# Pairing a minibinder with a strand of a Bacteroidota methyltransferase domain

A methionine at the end of a β-strand marks this site, where three side chains of the starting binder converged. The target was a methyltransferase type 11 domain-containing protein from Bacteroidota, and the binder had 68 residues. All structures and binding effects described here were computed, not measured in a laboratory.

Target sequence: MTTGELPPELRKIPFRTVISMEVIEHLYSPRTFAAFVRSILEANGGGRFILTTPYHGYLKNLSIALAGKADRHYSALWEGGHIKFWSRRTLAILLREAGFRNMAFTGAGRIPYLWRHMVFSAETPAAAEVRACDPAAEP

Starting binder: QPMEFLRRLMAAGDPEVEREFVERLRNDPDFRDEFYRQFPIPAEDGRSNRLIILLAFGKIRYLHIPPQ

Predicted structure:
């Protein structure tokens, strides 16, 4: 599955926020998707990217294996199922490689480190760069 | 409930559900606050154009949410 282009009626709208909900786990080319979102935001002076996807991490993966649920969870036989299993670390790498900064993470559902989903927030450099160039904002 | 509308959109892609969802995010402060509570989005972001990207039946959908 690949991303499309924005419909013509949306291409000139100055989007300051893009919210992606349960998409990136279905994409063959997640770097292309991240670049697409960055281009939408930077065309209008920068902004914020917020995305959700199922959470994966060491403890959750171990729990799936111990419960004997790997085949059901990773859904290899289901066409159109999840093809990427993102962790906090791998999403952070993806977003940073695409040029996003000021990342924040929130887990959702169940309990910490066994979260069902995660929400990641990040900003384009233009928005962060403007704020960071203020001398009074230096640490 | 905003999440109920989203579930229906993702399951069926119904144009009437989509239009109602967008109108309520635009025009109903309580509905907006509830939606943003589920996605910890700064209130400032509600004063600008937002784009929601989601999947419905394997097709990527783009929803324009205008400033409140």
């Amino acid at each position: 599955m690949t991303t499309g282009e924005l419909p013509p009626e949306l291409r000139k709208i100055p989007f300051r926020t893009v919210i992606s909900m349960e998409v990136i786990e279905h994409l063959y080319s997640p770097r292309t998707f991240a670049a697409f979102v960055r281009s939408i935001l930077e065309a209008n002076g920068g902004g914020r990217f917020i995305l959700t996807t199922p959470y994966h991490g060491y403890l959750k993966n171990l729990s799936i294996a111990l419960a004997g649920k790997a085949d059901r969870h990773y859904s290899a036989l289901w066409e159109g199922g999840h093809i990427k299993f993102w962790s906090r670390r791998t999403l952070a790498i993806l977003l940073r490689e695409a040029g996003f900064r000021n990342m924040a993470f929130t887990g959702a559902g169940r309990i910490p480190y066994l979260w069902r989903h995660m929400v990641f927030s990040a900003e384009t450099p233009a928005a962060a760069e403007v704020r960071a160039c203020d001398p009074a904002a230096e640490p | 409930q905003p999440m109920e509308f989203l579930r229906r959109l993702m399951a069926a892609g119904d144009p009437e559900v989509e239009r109602e969802f967008v109108e309520r995010l635009r025009n109903d402060p309580d509905f907006r606050d509830e939606f943003y509570r589920q996605f910890p989005i700064p209130a400032e972001d509600g004063r600008s154009n937002r784009l929601i990207i989601l999947l419905a039946f394997g097709k990527i959908r783009y929803l324009h949410i205008p400033p409140q």

The binder's first strand paired with the target's Thr17 to Met21 strand through backbone hydrogen bonds from Leu51 and Ile53. The binder's helices and a long loop covered one face of this sheet, around target Ile19 and Met21, while its second strand reached target Leu6, Leu10 and Phe15. Each variant was built on and compared with the reference, the best design up to that point.

## 1. Ile53Asn, Leu55His, Gly58Val

With Ile53Asn, Leu55His and Gly58Val, the variant ranked far worse and could not be placed confidently. Binder Ile53 had rested against target Val18, Ser20 and Phe33, Leu55 against target Met1 and His26, and Gly58 had only grazed target Met1. A polar amide in the largely hydrophobic niche of position 53 was a plausible cause, though the edits were not separated.

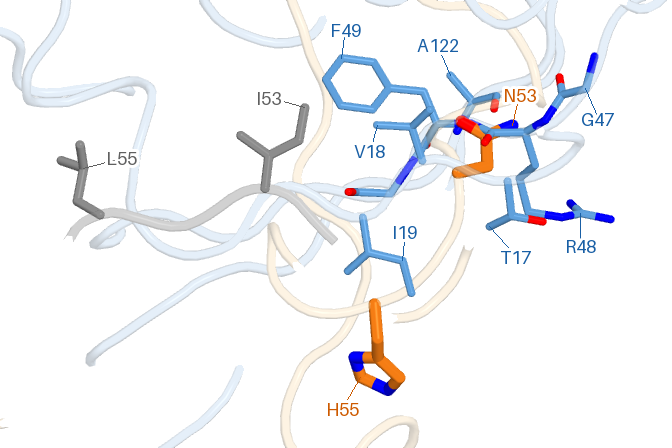
Ile53Asn and Leu55His overlaid on the reference pose near target Thr17, Val18 and Ile19, with old side chains gray, new ones orange and target residues blue. Here and below, any dashes link polar atoms that lie close in one sampled model; only those that persist from model to model count as bonds in the text.

## 2. Pro40Ile, Glu44Gln, Leu55Thr

Pro40Ile, Glu44Gln and Leu55Thr were predicted to weaken binding. In the binder's loop, Ile40 gained packing against target Ile19 and Ile50, and Gln44 found a hydrogen bond to target Thr17. On the first strand, Thr55 exchanged target Met1 for Val23 and kept His26. These mostly added contacts did not explain the decline.

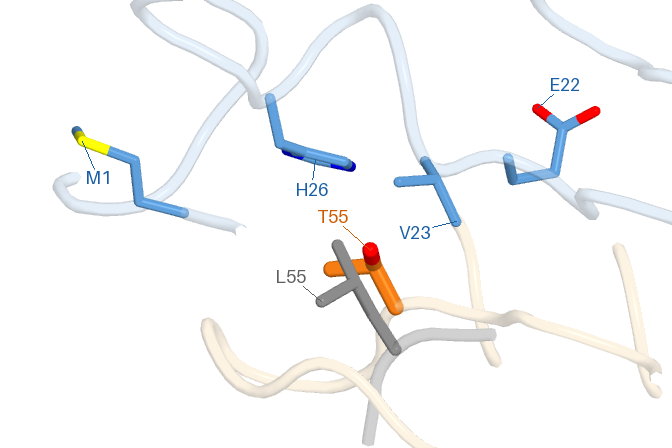
Leu55Thr beside target Met1, Glu22, Val23 and His26.

## 3. Asp45Asn, Tyr62Arg, His64Phe

Combining Asp45Asn, Tyr62Arg and His64Phe gave a far inferior score and no reliable pose. Binder Asp45 had formed a salt bridge with target Arg48. On the second strand, Tyr62 had lain against target Leu6, Pro7 and Phe36, and His64 against target Leu10, Ile13 and Phe15. Arginine probably suited the nonpolar surroundings of position 62 poorly.

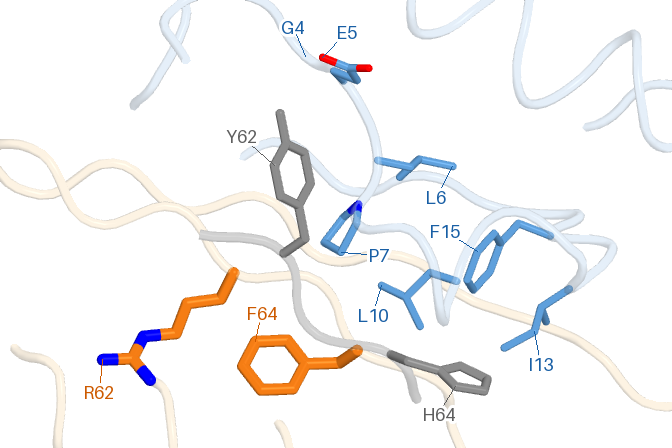
Tyr62Arg and His64Phe with target Leu6, Pro7, Leu10, Ile13 and Phe15.

## 4. Phe39Trp, Leu51Met, Ile60Lys

The edits Phe39Trp, Leu51Met and Ile60Lys were predicted to destabilize the complex greatly, leaving its arrangement uncertain. Binder Phe39 had covered target Met21 and Thr52, Leu51 had nestled among target Leu6, Phe15 and Val18, and Ile60 had touched target Thr3. A larger ring, a more flexible chain or a new charge could each have disturbed this packing.

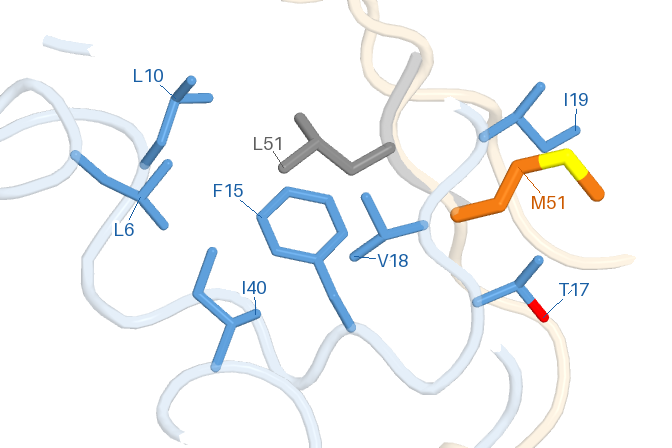
Leu51Met among target Leu6, Leu10, Phe15 and Val18.

## 5. Asn49Met, Arg50His, Tyr62Lys

The variant carrying Asn49Met, Arg50His and Tyr62Lys was predicted to bind much worse, and no dependable pose emerged. Binder Asn49 had met target Ile13 and Phe15 just before the paired strand, and Arg50 had leaned on target Thr17. As in variant 3, a positive charge replaced the ring at position 62, again suggesting a mismatch with the target's hydrophobic patch.

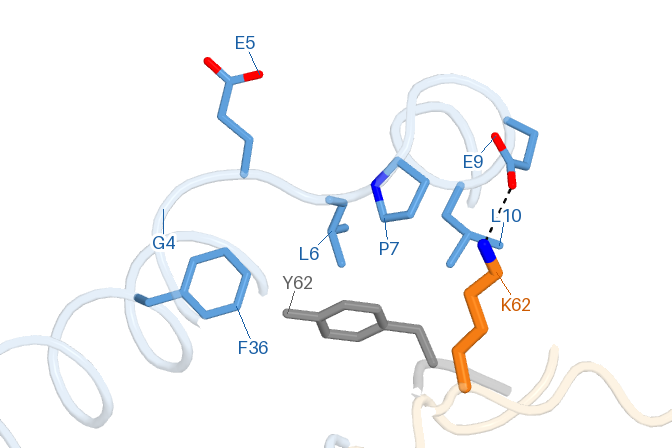
Tyr62Lys near target Leu6, Pro7, Leu10 and Phe36.

## 6. Asp45Asn, Arg50Tyr, Leu55Phe

Asp45Asn, Arg50Tyr and Leu55Phe together ranked worse. Binder Asn45 kept neither the salt bridge to target Arg48 nor the hydrogen bond to Thr17, and binder residues 48 and 49 lost contacts with target Arg16. Tyr50 still touched target Thr17, while Phe55 added target Val23. The loosened loop may have outweighed that extra packing.

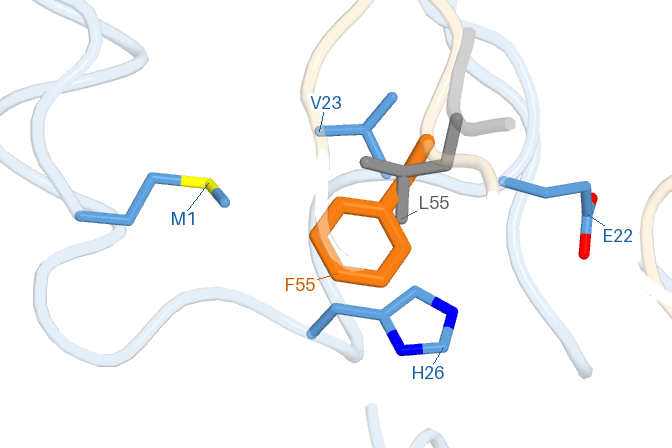
Leu55Phe beside target Met1, Val23 and His26.

## 7. Leu6Glu, Asp45His, Ile52Ala

With Leu6Glu, Asp45His and Ile52Ala, the design was inferior by the score. Binder His45 hydrogen-bonded to target Thr17 and Arg48, though without a salt bridge. In the first helix, Glu6 lost leucine's contact with target Met21, and on the strand Ala52 scarcely reached target Ile19 and Met21. Thinner hydrophobic cover over these residues was a likely contributor.

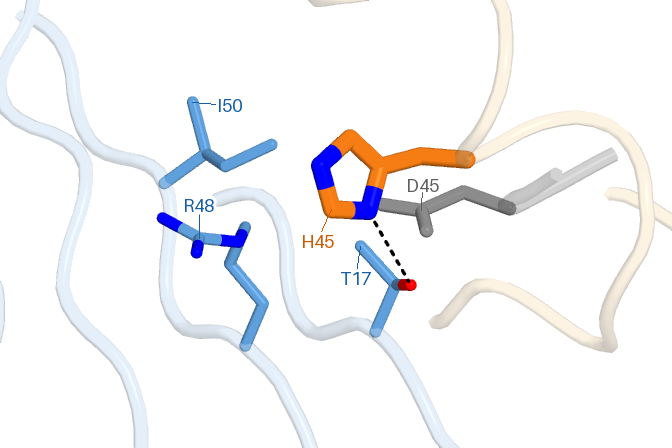
Asp45His with target Thr17, Arg48 and Ile50.

## 8. Glu44Arg, Leu51Tyr, Ile60Val

Glu44Arg, Leu51Tyr and Ile60Val were predicted to weaken binding sharply, with no trustworthy placement of the binder. Binder Glu44 had made no lasting contact, and valine only trimmed position 60. Suspicion therefore fell on Tyr51, whose ring may not have fitted where leucine sat among target Leu6, Phe15 and Val18.

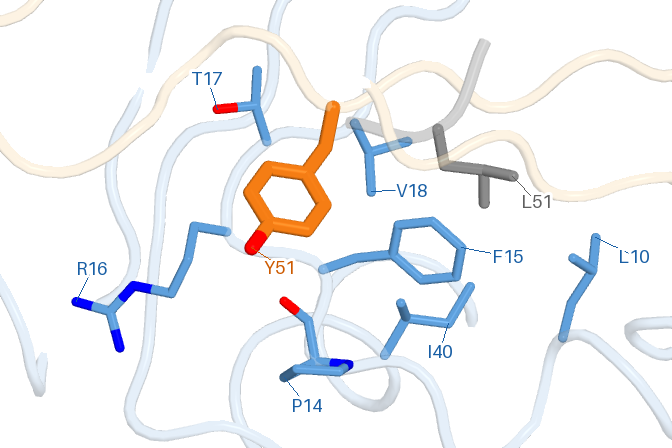
Leu51Tyr overlaid on the reference pose near target Leu10, Phe15 and Val18.

## 9. Arg50Leu, Leu51Glu, Ile52Val

Three consecutive strand edits, Arg50Leu, Leu51Glu and Ile52Val, ranked much worse, and the binder shifted to another pose. Its Glu51 touched only target Ile13 and lost the backbone bonds to target Thr17 and Ile19. Leu50 merely brushed the target, and Val52 kept target Ile19 but not Met21. The cost of burying a carboxylate in leucine's place may have broken the pairing.

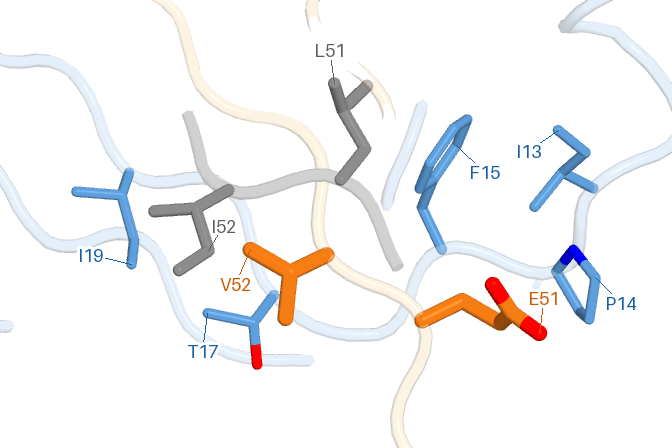
Leu51Glu and Ile52Val near target Ile13, Phe15 and Ile19, with the old binder overlaid on the new pose.

## 10. Met10Ala, Phe35Met, Pro42Leu

After Met10Ala, Phe35Met and Pro42Leu, the binder was predicted to bind worse and sat differently. Its Met35 retained the contact with target Met21, but Ala10 lost a faint one with target Glu22, and Leu42 no longer lay against target Arg48. Removing proline's rigidity might have unsettled the loop, although these small losses gave no clear explanation.

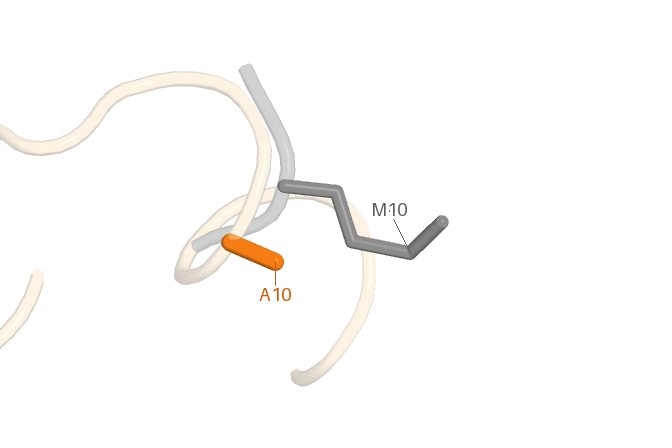
Met10Ala, with the old binder overlaid on the new pose and no target residue close enough to draw.

## 11. Gly13Pro, Arg50Ile, Leu55Pro

Gly13Pro, Arg50Ile and Leu55Pro were predicted to stabilize the complex greatly, and this variant became the reference. Binder Ile50 kept target Thr17 and added Ile19, as might be expected of a β-branched hydrophobe suited to a sheet. Pro55 lay against target Glu22 and Val23 instead of Met1 and His26. Elsewhere, binder Phe39 gained target Ile19 and Ile50, and Asn49 hydrogen-bonded to the backbone of target Pro14.

Binder Pro13 made no steady contact, though both prolines could have stiffened the fold. No single edit could be credited.

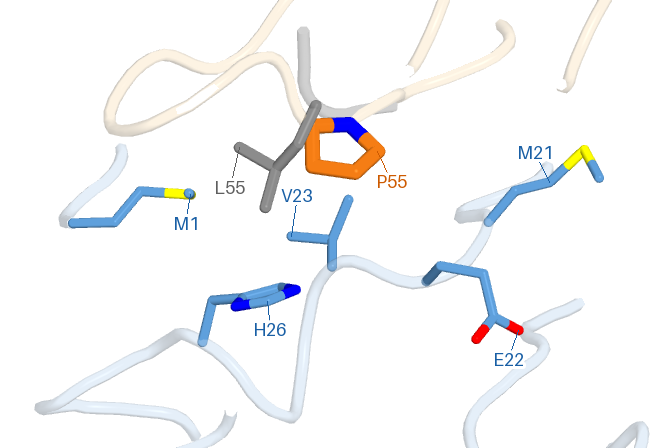
Leu55Pro with target Met1, Glu22, Val23 and His26.

## 12. Phe5Glu, Glu18Asn, Ile60Leu

Phe5Glu, Glu18Asn and Ile60Leu left predicted binding essentially unchanged, and the reference stood. Binder position 5 stayed out of contact, Asn18 reached target Met21, and Leu60 added target Phe33 to its neighbors Met1, Thr3 and Val23. These and other gains were perhaps offset when binder Leu6 and Phe39 withdrew from target Met21, and Phe39 from Ile19 as well.

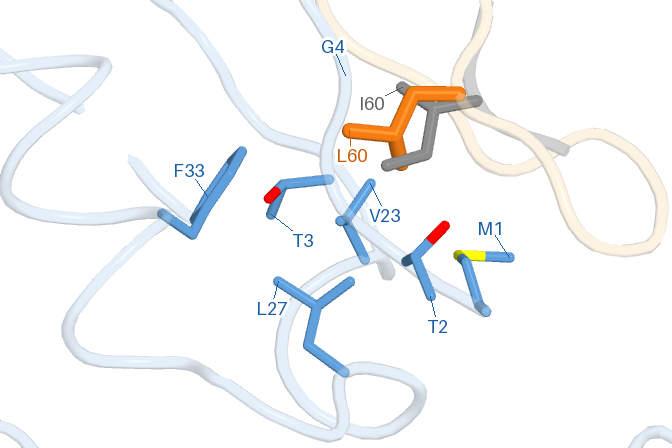
Ile60Leu among target Met1, Thr3, Val23 and Phe33.

## 13. Ile52Tyr, Leu54Ile, Pro55Asn

The set Ile52Tyr, Leu54Ile and Pro55Asn proved far inferior by the score. Binder Tyr52 pressed on target Ile19 and Met21, which isoleucine now only grazed, Ile54 kept target Met21, and Asn55 hydrogen-bonded to target His26. However, binder Phe39 lost target Ile19 and Ile50, and Asn49 lost its bond to target Pro14. Tyrosine may have crowded Phe39 out, and losing the proline may also have mattered.

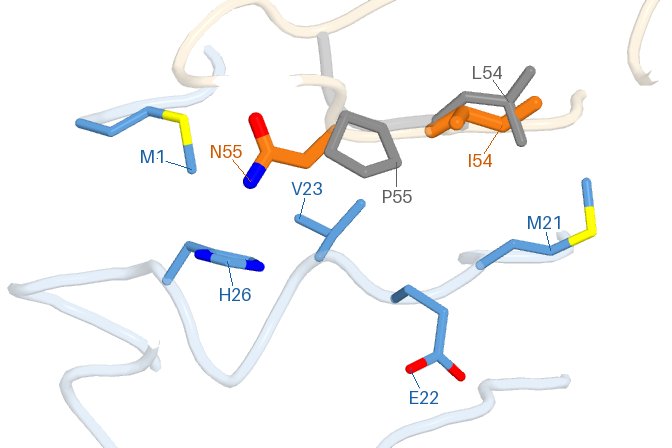
Pro55Asn and Leu54Ile beside target Met21, Glu22, Val23 and His26.

## 14. Ile41Met, Asp45Tyr, Ser48Glu

Three loop edits, Ile41Met, Asp45Tyr and Ser48Glu, were predicted to strengthen binding and were carried into a new reference. Binder Met41 contacted target Ile19 in place of Ile50, and Glu48 hydrogen-bonded to target Thr17, including its backbone. Binder Tyr36 also reached target Ile19, Phe35 reached target Met21, and the Pro40 backbone bonded to target Arg48.

Binder Tyr45 made no stable contact, so the salt bridge was gone, as were Asn49's bonds to target Pro14 and Arg16. The rearranged loop apparently more than compensated.

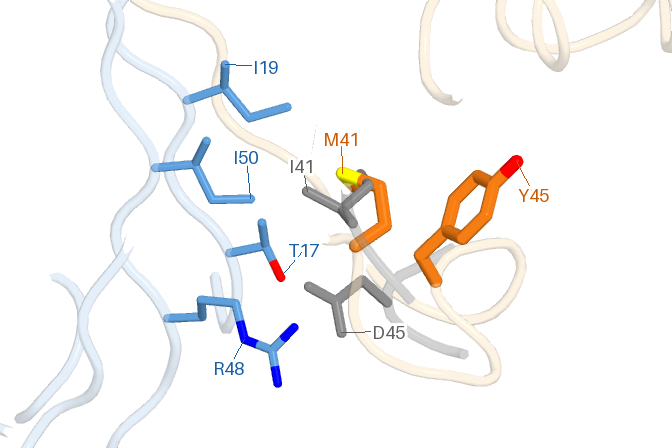
Ile41Met and Asp45Tyr near target Thr17, Ile19, Arg48 and Ile50.

## 15. Met41Ile, Glu48Ser, His64Pro

Two reversions, Met41Ile and Glu48Ser, joined His64Pro in a variant that ranked far worse. Binder Ile41 left target Ile19 for Thr17 and Ile50, Ser48 lacked glutamate's bonds to target Thr17, and Pro40 lost its bond to target Arg48. With Tyr45 retained, the loop had neither its old nor its new side-chain bonds to Thr17. Binder Pro64 also lost target Ile13 and may have distorted the second strand.

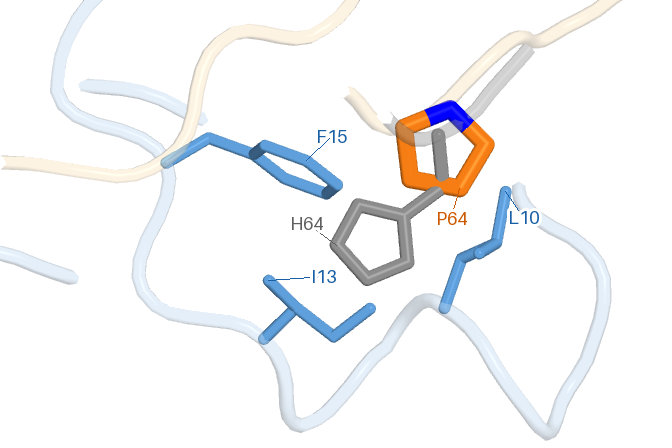
His64Pro against target Leu10, Ile13 and Phe15.

## 16. Asn49Tyr, Ile53Ala, Pro55Val

For Asn49Tyr, Ile53Ala and Pro55Val, the prediction was a large destabilization of the complex. Binder Tyr49 gained backbone bonds to target Arg16 and Thr17, and Val55 touched target Met1, Val23 and His26. Ala53 preserved its backbone pairing but no longer reached target Val18 or Phe33. This suggested that pairing could not replace side-chain filling, although Pro55 was lost too.

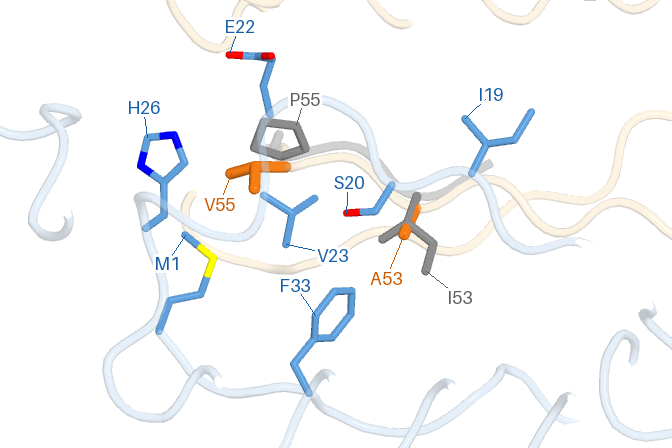
Ile53Ala and Pro55Val with target Ser20, Val23, His26 and Phe33.

## 17. Met41Lys, Ile52Tyr, Ile53Leu

With Met41Lys, Ile52Tyr and Ile53Leu, the design was predicted to bind far worse, in an altered pose. Binder Lys41 lost methionine's contact with target Ile19. Tyr52 took over the backbone bond to target Ile19, while Leu53 lost its pairing and moved toward target Phe15, implying a slipped strand register. Bulk at 52, lost β-branching at 53 or charge at 41 could have been responsible.

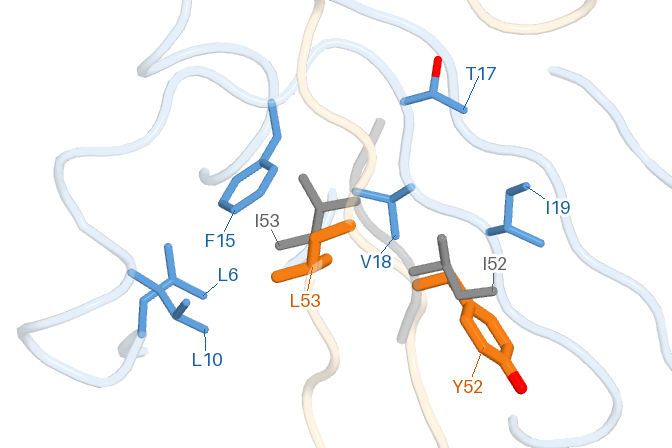
Ile53Leu and Ile52Tyr near target Phe15, Val18 and Ile19, with the old binder overlaid on the new pose.

## What the predictions favor

Variant 14 was the best overall, ranking far better than the start with a confidently predicted interface. It carried Gly13Pro, Arg50Ile and Leu55Pro, followed by Ile41Met, Asp45Tyr and Ser48Glu.

Final binder: QPMEFLRRLMAAPDPEVEREFVERLRNDPDFRDEFYRQFPMPAEYGRENILIILPAFGKIRYLHIPPQ

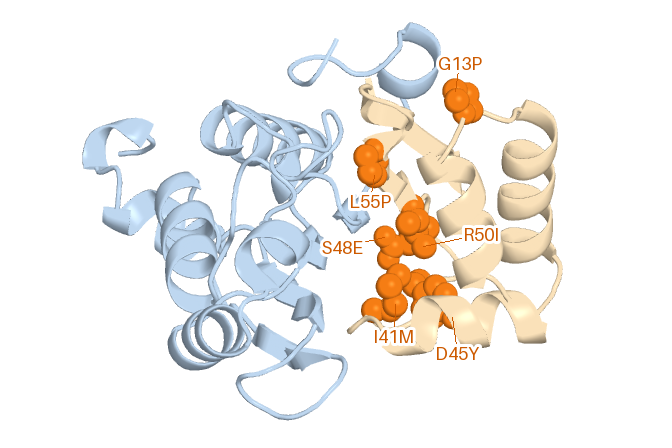
The final complex, with the target pale blue, the binder pale orange and side chains that differ from the start as orange spheres.

The predictions favored a binder strand paired with target Thr17, Ile19 and Met21, with hydrophobic packing on both faces. On one face, binder Leu51 fitted target Leu6, Phe15 and Val18, and Ile53 fitted target Val18 and Phe33. Binder Tyr62 and His64 extended that cover with rings, and Pro55 sat against target Glu22 and Val23.

On the other face, the favored design covered target Ile19 with Tyr36, Phe39, Met41 and Ile50, and target Met21 with Met3, Leu6, Phe35, Phe39 and Leu54. Its loop held target Thr17 through Glu48 and target Arg48 through the Pro40 backbone, without needing the original salt bridge.

Because edits came in groups, the cautions remain inferences. The predictions disfavored replacing binder Leu51, Ile53 or the acquired Pro55, placing a positive charge at 62, and putting tyrosine at 52. Added contacts did not pay when the strand pairing or its hydrophobic cover was disturbed.